Stepwise replacements in an antibody Fv against a Sutterellaceae transcriptional regulator

The target was a transcriptional regulator from Sutterellaceae, or possibly one domain of it.

Target sequence: MKLAEFFELTGSPSKKALADFLGVPASNISNWIRNERPIPSRHCAKIEQFTKGAVKMEELRPDFPWDDAKRVIADRISSV

Starting Fv, with VH and VL each numbered sequentially: VH: QVQLVQSGAEVKKPGASVKVSCKASGYSITLYWTGWFRQAPGQGLEWIGDIWAGDGETNYNEIFKGKATMTADTSTNTAYMELSSLRSEDTAVYYCSRLWFGGVFDYWGQGTLVTVSS VL: DIQMTQRPDSLSASVGDRVTMSCKSSQSLLHSKFGKNLLTWYQQKPGQPPKLLIYWASTLESGVPDRFSGSGSGTDFTFTISSLQPEDIATYYCQNALTRPTTFGQGTKVEIK

The two are predicted to dock like this:
């Protein structure tokens, strides 16, 4: 789901809680939601972690080559 | 391991107050809402309210406003619920639970029996 | 407030039987933007707290056996145990997860014959 939709769910954390988790000002969360602009890629995995998978990093930054990064990581794990 | 451990059973007289504690381990209560529930003997579950320990924001079920007060102590990772002006119909098991999101409560305390007897 | 009604109040079945029960909400539980029905199913055994089984009407919680399933949409929901086991003796609750106050059905008690 989109990050804005996550905060509309019953019992979702406050925007301030996400901001504190990321180490950014709360206004950054509001700006990302209001503008639907690309969120810095360095935050995307932490946002997915914070939302327990409800918001996917691929949805936050669809322009980032997540599939390539996942393939490299998978190859490292399978080579043991 | 996520775990919620509640304070022990209480026996109270009508008109008294009780404060139930809910100590979380395996996560910070500042990252999730904590919900409180009542279950009278042989009955279903009632939502009392929930609290965001990070800033103390609360949501109360209308029927518990003025009856229940929720607080939290982030230094001990513990949520509290106080019931005032106890009556015999307040006899129930009281639960705390972690609200995941979208109204889903994924981990629950063991329950605290509060008995109000004349 | 959204009222939740479960049927039946109780049922009795044999080990291995397929068990179904229903939950009806007074209003749709569909979250329009998320596209999911925010209905949750819990199991509660005597003397124990509720245990999360299914969320978003049909999503199985991690570690829950796949004999448990949920279906339905809008206002009408069904919970199924495909093959009843002795450890499934419990009361099952549905929950409105869409709105505050979050509300529960009165429960369906499942017993073994």

All structures and binding effects below came from computation rather than experiment.

The first step combined VH Gly102Ala in CDR-H3 with VL Lys33Arg in CDR-L1. Neither original residue had assignable contacts, because the starting Fv could not be placed reliably on the target. Predicted binding was essentially unchanged. The placement stayed uncertain, and the starting design remained the incumbent, the best so far.

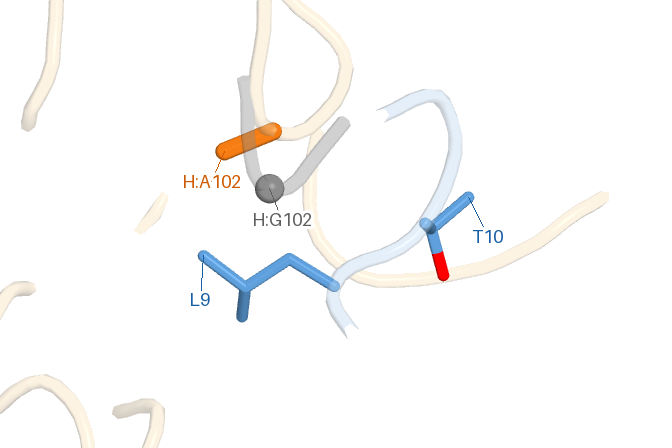
VH Gly102Ala near target Leu9 and Thr10, with the old residue gray, the new one orange and target residues blue. The close-ups each come from a single predicted structure, whose polar contacts are dashed; a bond that most other predictions lack is treated as absent in the text.

The second step tried VH Leu99Glu and VL Phe34Leu, again without known contacts. The pair was expected neither to help nor to hurt. No dependable binding mode emerged, and both were dropped.

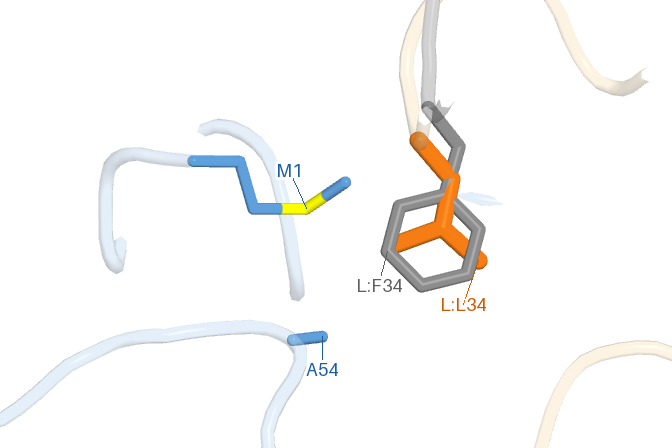
VL Phe34Leu near target Met1 and Ala54, with the old binder superposed on the new pose.

Next came VH Leu31Asn/Tyr32Phe, at CDR-H1 positions whose partners were likewise undefined. The variant was predicted to bind more tightly and became the incumbent. In a now credible pose, VH Asn31 hydrogen-bonded to target Ser14 through both backbone and side chain and lay against Lys16 and Ala17, while VH Phe32 covered target Pro13 and Ala17. Polar pairing beside a nonpolar contact may have anchored the loop, although neither replacement was tested alone.

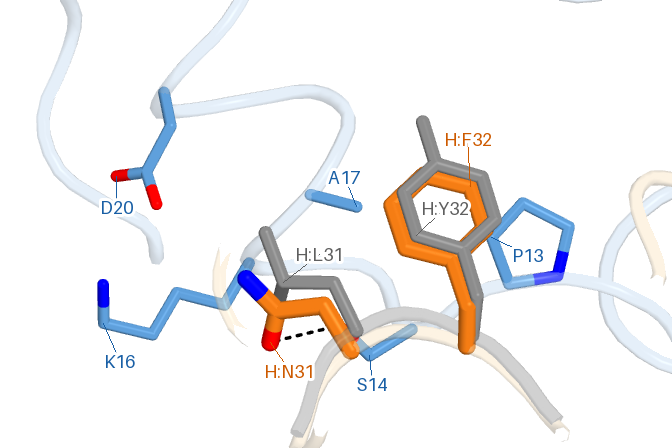
VH Leu31Asn/Tyr32Phe near target Pro13, Ser14 and Ala17, with the old binder superposed on the new pose.

The fourth step made VH Asn31Arg/Trp33Glu and VL Phe34Trp. VH Asn31 had bonded to target Ser14, VH Trp33 had rested on target Gly11, and VL Phe34 had touched target Met1 and Ala54. The set was expected to hurt greatly and was discarded. The Fv could no longer be placed reliably. Adding a positive charge near target Lys16 or removing the ring over Gly11 were possible causes.

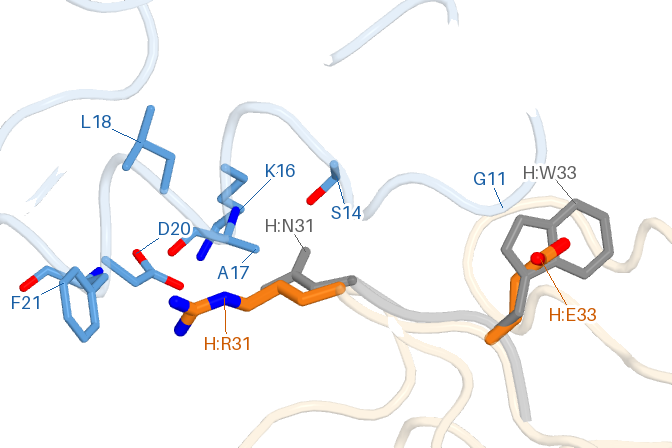
VH Asn31Arg/Trp33Glu near target Gly11, Ser14 and Lys16, with the variant superposed on the earlier pose.

VH Trp100Phe/Gly102Tyr followed in CDR-H3, where the tryptophan had contacted target Phe50 and Lys52 and the glycine had only grazed Thr10. This design was predicted to bind much more tightly and was adopted. VH Phe100 reached target Phe6, Pro13, Phe50, Thr51 and Lys52, and VH Tyr102 lay on target Leu9 and Thr10, pairing backbones with the latter. VH Asp106 gained a salt bridge to target Lys52, although VH Phe101 left target Ala54 and VL Lys33 left target Glu5. Together the replacements probably seated the loop better on this largely nonpolar patch.

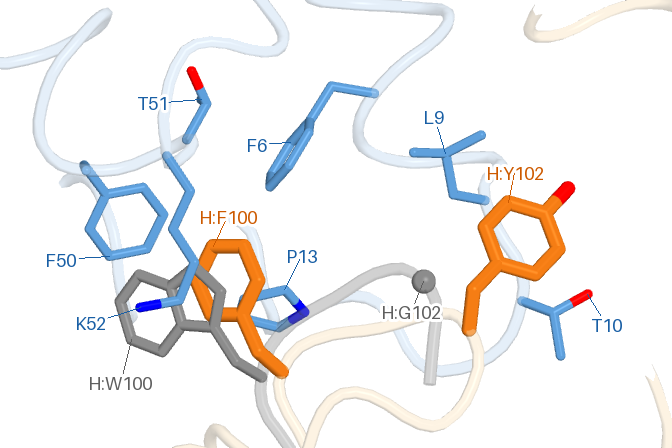
VH Trp100Phe/Gly102Tyr with target Phe6, Leu9, Thr10, Phe50 and Lys52.

The sixth step paired the reversion VH Phe32Tyr, over target Pro13 and Ala17, with VL His31Glu, at a position lacking persistent contact. The pair was expected to help and was carried forward. VH Tyr32 touched the same residues and VL Glu31 found no stable partner, so the contacts did not explain the gain.

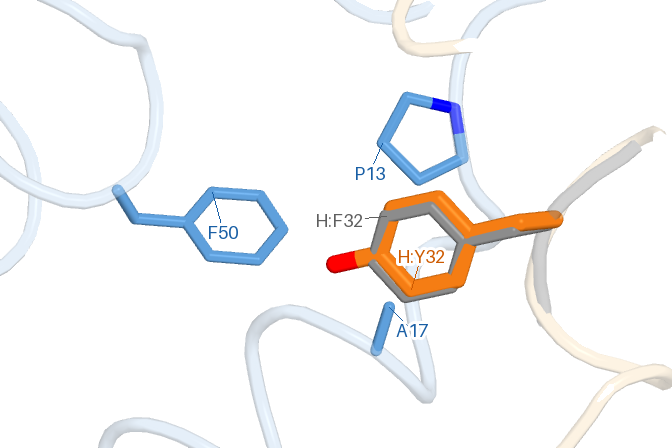
VH Phe32Tyr with target Pro13, Ala17 and Phe50.

VL Lys36Gln/Thr99Glu then altered two residues that had no lasting contact with the target. Predicted binding hardly moved, and the incumbent stayed. Neither new side chain engaged the target, which probably made the charge changes unimportant.

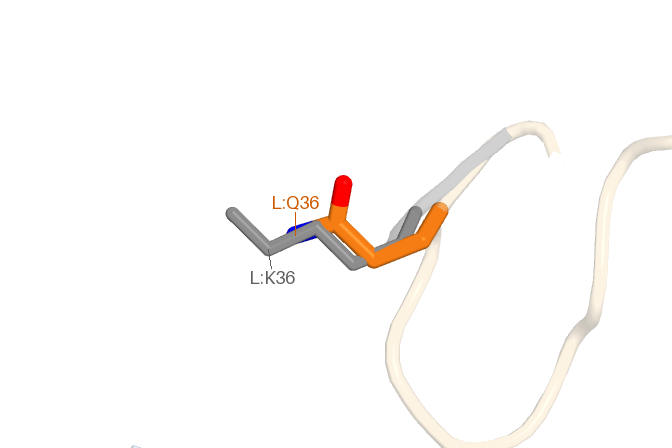
VL Lys36Gln, with no target residue near enough to draw.

The eighth step was VH Phe101Leu alone, replacing a ring that lay against target Phe6, Leu9 and Ser12. Predicted to bind more tightly, the variant became the incumbent. Leucine kept those partners, while contacts formed between VH Tyr102 and target Leu9, VL Phe34 and target Ala54, and VL Trp56 and target Lys52. A smaller hydrophobic side chain may have let neighboring residues settle closer.

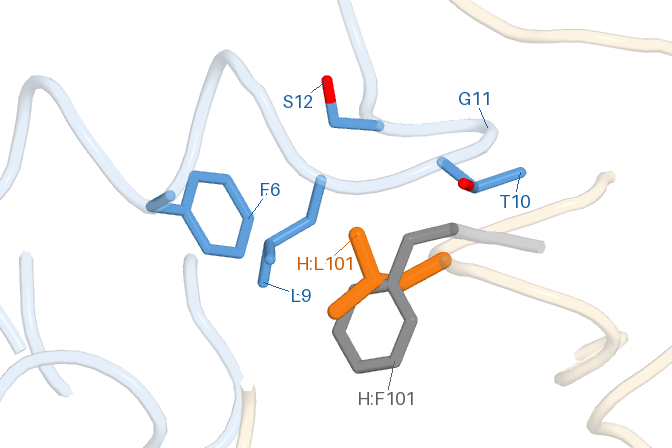
VH Phe101Leu with target Phe6, Leu9 and Ser12.

VH Tyr102Asp replaced the residue that covered target Leu9 and Thr10 and bonded to the Thr10 backbone. It was expected to hurt and was not kept. Aspartate retained the backbone bond and the Leu9 contact but no longer packed against Thr10. VH Phe100 and Leu101 lost target Pro13 and Ser12, respectively. A short, charged side chain apparently supported the loop less well, despite a new salt bridge from VL Lys33 to target Glu8.

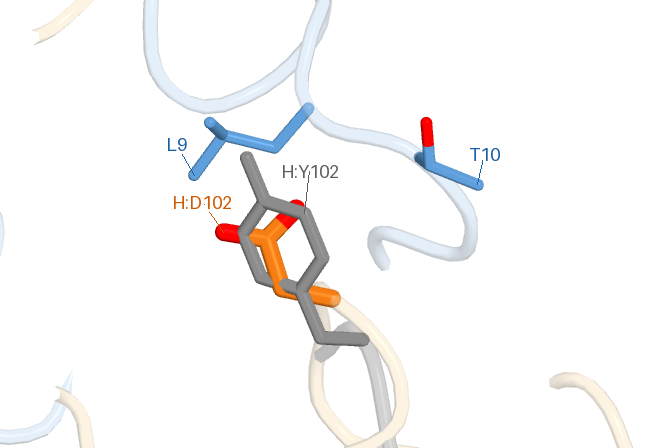
VH Tyr102Asp with target Leu9 and Thr10.

The tenth step, VH Tyr32Arg, exchanged the ring over target Pro13 and Ala17. The variant was predicted to bind more weakly and was set aside. Arginine touched only Pro13, which VH Phe100 no longer reached. These small nonpolar target residues probably suited a ring better than a flexible cation.

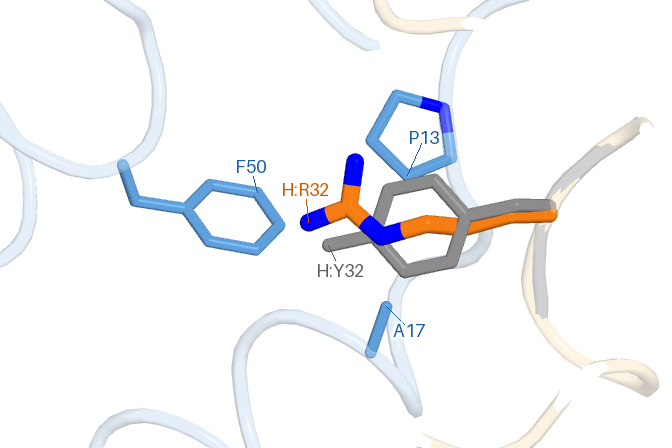
VH Tyr32Arg with target Pro13, Ala17 and Phe50.

The eleventh step combined VH Tyr32Trp/Leu99Val with VL Phe34Tyr. On the target, the tyrosine had touched Pro13 and Ala17, the leucine had brushed Gly11, and the phenylalanine had met Met1, Leu9 and Ala54. The combination was expected to help and was adopted. VH Trp32 additionally reached target Phe50, VH Val99 settled on target Gly11, and VL Tyr34 traded target Ala54 for Glu5. VH Trp52 gained target Pro13 and VL Tyr55 bonded to the target Thr51 backbone, while VH Phe100, VH Tyr102 and VL Trp56 lost some packing. The fit seemed to have shifted broadly, and no single replacement could be credited.

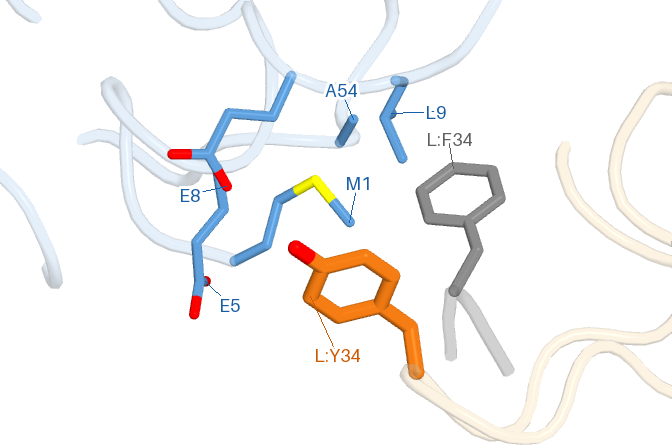
VL Phe34Tyr with target Met1, Glu5, Leu9 and Ala54.

VH Asn31Leu/Leu101Trp was then tried with VL Thr59Leu. The asparagine had hydrogen-bonded to target Ser14 and Asp20, the leucine had contacted Phe6, Leu9 and Ser12, and the threonine had skimmed Lys52. This variant was predicted to bind more weakly, so the incumbent stood. VH Leu31 kept the backbone bond but lost the side-chain bonds, VH Trp101 traded target Ser12 for Ala54, and VL Leu59 made no stable contact. VL Tyr55 also lost its bond to target Thr51. Excess bulk at VH 101 was a plausible cause, given the earlier preference for leucine over phenylalanine.

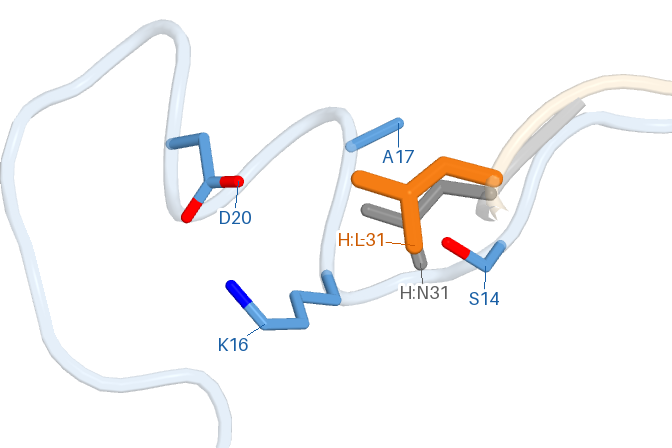
VH Asn31Leu with target Ser14, Lys16, Ala17 and Asp20.

The thirteenth step made VH Trp52His/Phe100Leu and VL Glu61His. The tryptophan had lain on target Pro13 and Ser14, the phenylalanine had touched Phe6, Thr51 and Lys52, and the glutamate had formed a salt bridge with Lys52. Expected to hurt severely, the set was rejected. VH His52 disengaged, whereas VH Leu100 kept the same neighbors. Target Lys52 lost its salt bridges to both VL 61 and VH Asp106, though it gained a hydrogen bond from VH Tyr107. Lost charge pairing and poorer filling at VH 100 may both have contributed.

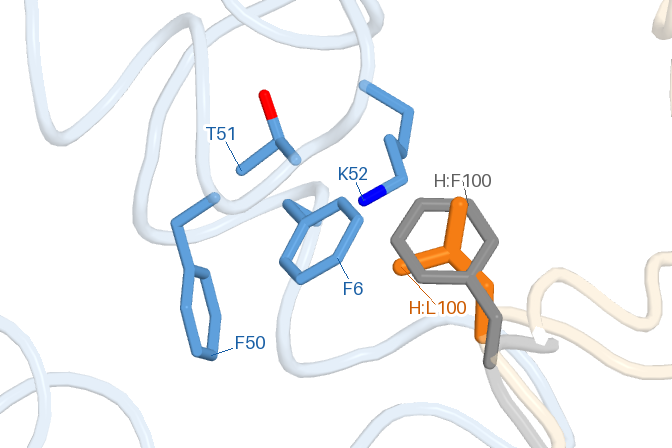
VH Phe100Leu with target Phe6, Phe50, Thr51 and Lys52.

VH Asn31Gln lengthened the side chain that bonded to target Ser14 and Asp20. The variant was predicted to bind about as tightly and was not adopted. Glutamine kept both bonds to Ser14 but lost that to Asp20, which suggested that the latter contributed little.

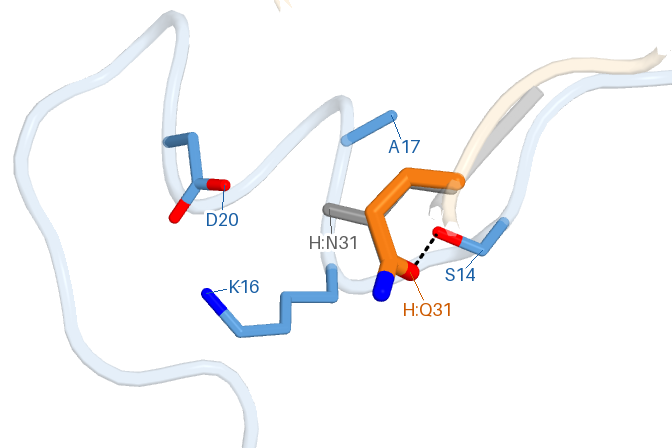
VH Asn31Gln with target Ser14, Lys16, Ala17 and Asp20.

The fifteenth step joined VH Asn31Thr/Trp52Thr, both at residues touching target Ser14, with VL Tyr55Trp, at a framework residue bonded to the target Thr51 and Lys52 backbone. No appreciable effect was expected, and the incumbent remained. VH Thr31 preserved the backbone bond to target Ser14, VH Thr52 lost contact, and VL Trp55 touched target Lys52 without hydrogen bonding. The lost interactions therefore appeared dispensable, at least in this combination.

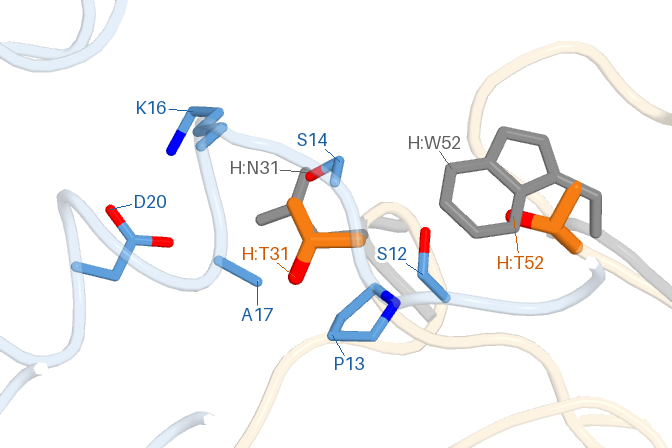
VH Asn31Thr/Trp52Thr with target Pro13, Ser14, Lys16 and Ala17.

VH Trp32Tyr next reverted the residue spanning target Pro13, Ala17 and Phe50. Predicted binding was similar, and tryptophan was retained. Tyrosine gave up Phe50, while VH Trp52 lost target Pro13 and VH Val99 lost target Gly11. Either ring seemed sufficient, so tryptophan alone was unlikely to explain the gain in the eleventh step.

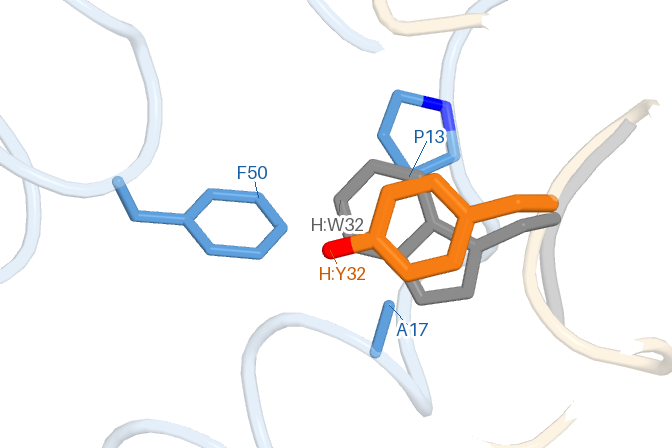
VH Trp32Tyr with target Pro13, Ala17 and Phe50.

The seventeenth step combined VH Asn31Leu with VL Thr59Ile/Glu61Leu. The asparagine had bonded to target Ser14 and Asp20, while the threonine had grazed Lys52 and the glutamate had paired with its charge. The set was expected to make little difference and was not kept. VH Leu31 held target Ser14 through backbone hydrogen bonds, VL Ile59 stayed marginal, and VL Leu61 touched target Lys52 without a salt bridge. This tolerance pointed toward VH Leu101Trp and Phe100Leu as causes of the earlier losses, though neither had been isolated.

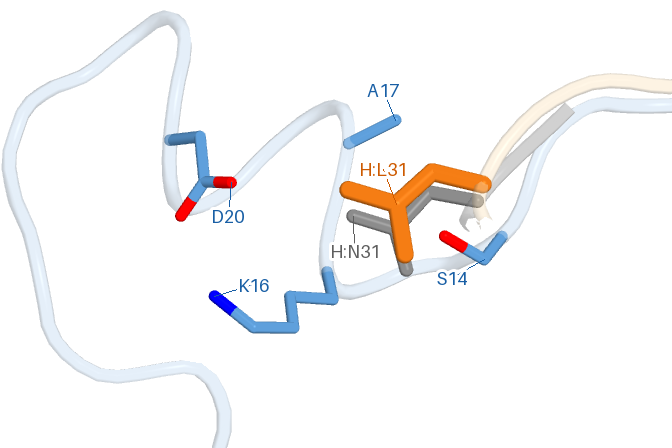
VH Asn31Leu beside target Ser14, Lys16, Ala17 and Asp20.

VL Tyr34Arg/Tyr55Ile replaced one ring lying on target Met1, Glu5 and Leu9 and another bonded to the Thr51 and Lys52 backbone. The variant was predicted to bind much like the incumbent, which stayed. VL Arg34 touched only target Leu9, and VL Ile55 only target Lys52. VH Arg98 no longer sat near that lysine, so reduced repulsion may have offset the lost contacts, or they may have mattered little.

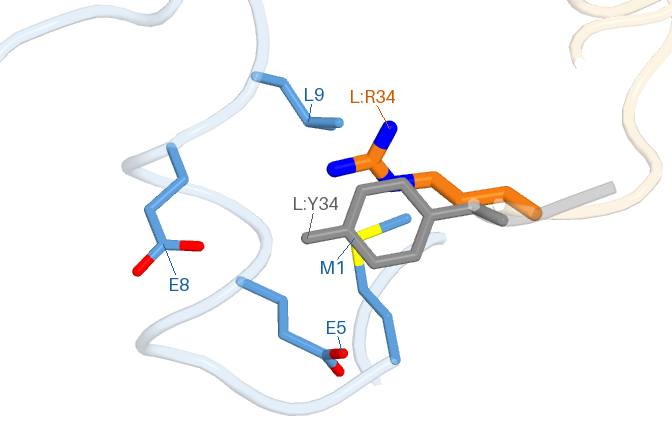
VL Tyr34Arg with target Met1, Glu5, Glu8 and Leu9.

The best design overall arose in the eleventh step and carried VH Leu31Asn/Tyr32Trp/Leu99Val/Trp100Phe/Phe101Leu/Gly102Tyr and VL Phe34Tyr. It had a confidently modelled interface and was predicted to bind far more tightly than the starting Fv.

Final design: VH: QVQLVQSGAEVKKPGASVKVSCKASGYSITNWWTGWFRQAPGQGLEWIGDIWAGDGETNYNEIFKGKATMTADTSTNTAYMELSSLRSEDTAVYYCSRVFLYGVFDYWGQGTLVTVSS VL: DIQMTQRPDSLSASVGDRVTMSCKSSQSLLESKYGKNLLTWYQQKPGQPPKLLIYWASTLESGVPDRFSGSGSGTDFTFTISSLQPEDIATYYCQNALTRPTTFGQGTKVEIK

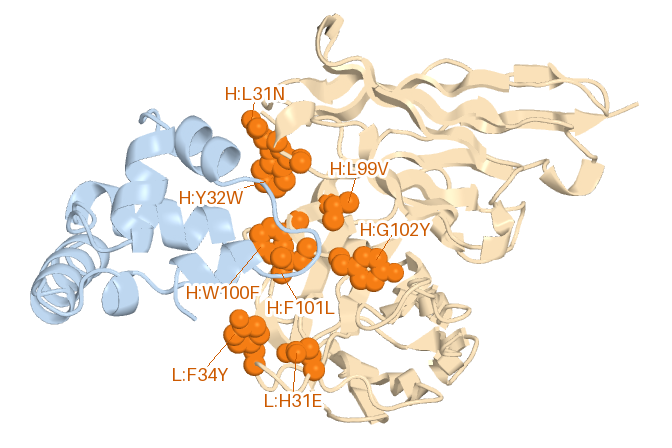
The final complex, with the target pale blue, the binder pale orange and side chains differing from the start as orange spheres.

Overall, the predictions favored a hydrophobic CDR-H3 against target Phe6, Leu9 and Thr10, with phenylalanine at VH 100, leucine rather than a ring at VH 101, and tyrosine at VH 102. In CDR-H1 they favored tyrosine or tryptophan at VH 32, over target Pro13 and Ala17, and a backbone bond from VH 31 to target Ser14, which several uncharged side chains supported. Target Lys52 was paired with VH Asp106 and VL Glu61, although the latter appeared replaceable, as did VH Trp52, VL Tyr34 and VL Tyr55.

The predictions disfavored arginine at VH 32 and aspartate at VH 102, each tested alone. Less certainly, because the replacements came in groups, they argued against charges at VH 31 and 33, leucine at VH 100, tryptophan at VH 101, and leaving target Lys52 without an acidic partner.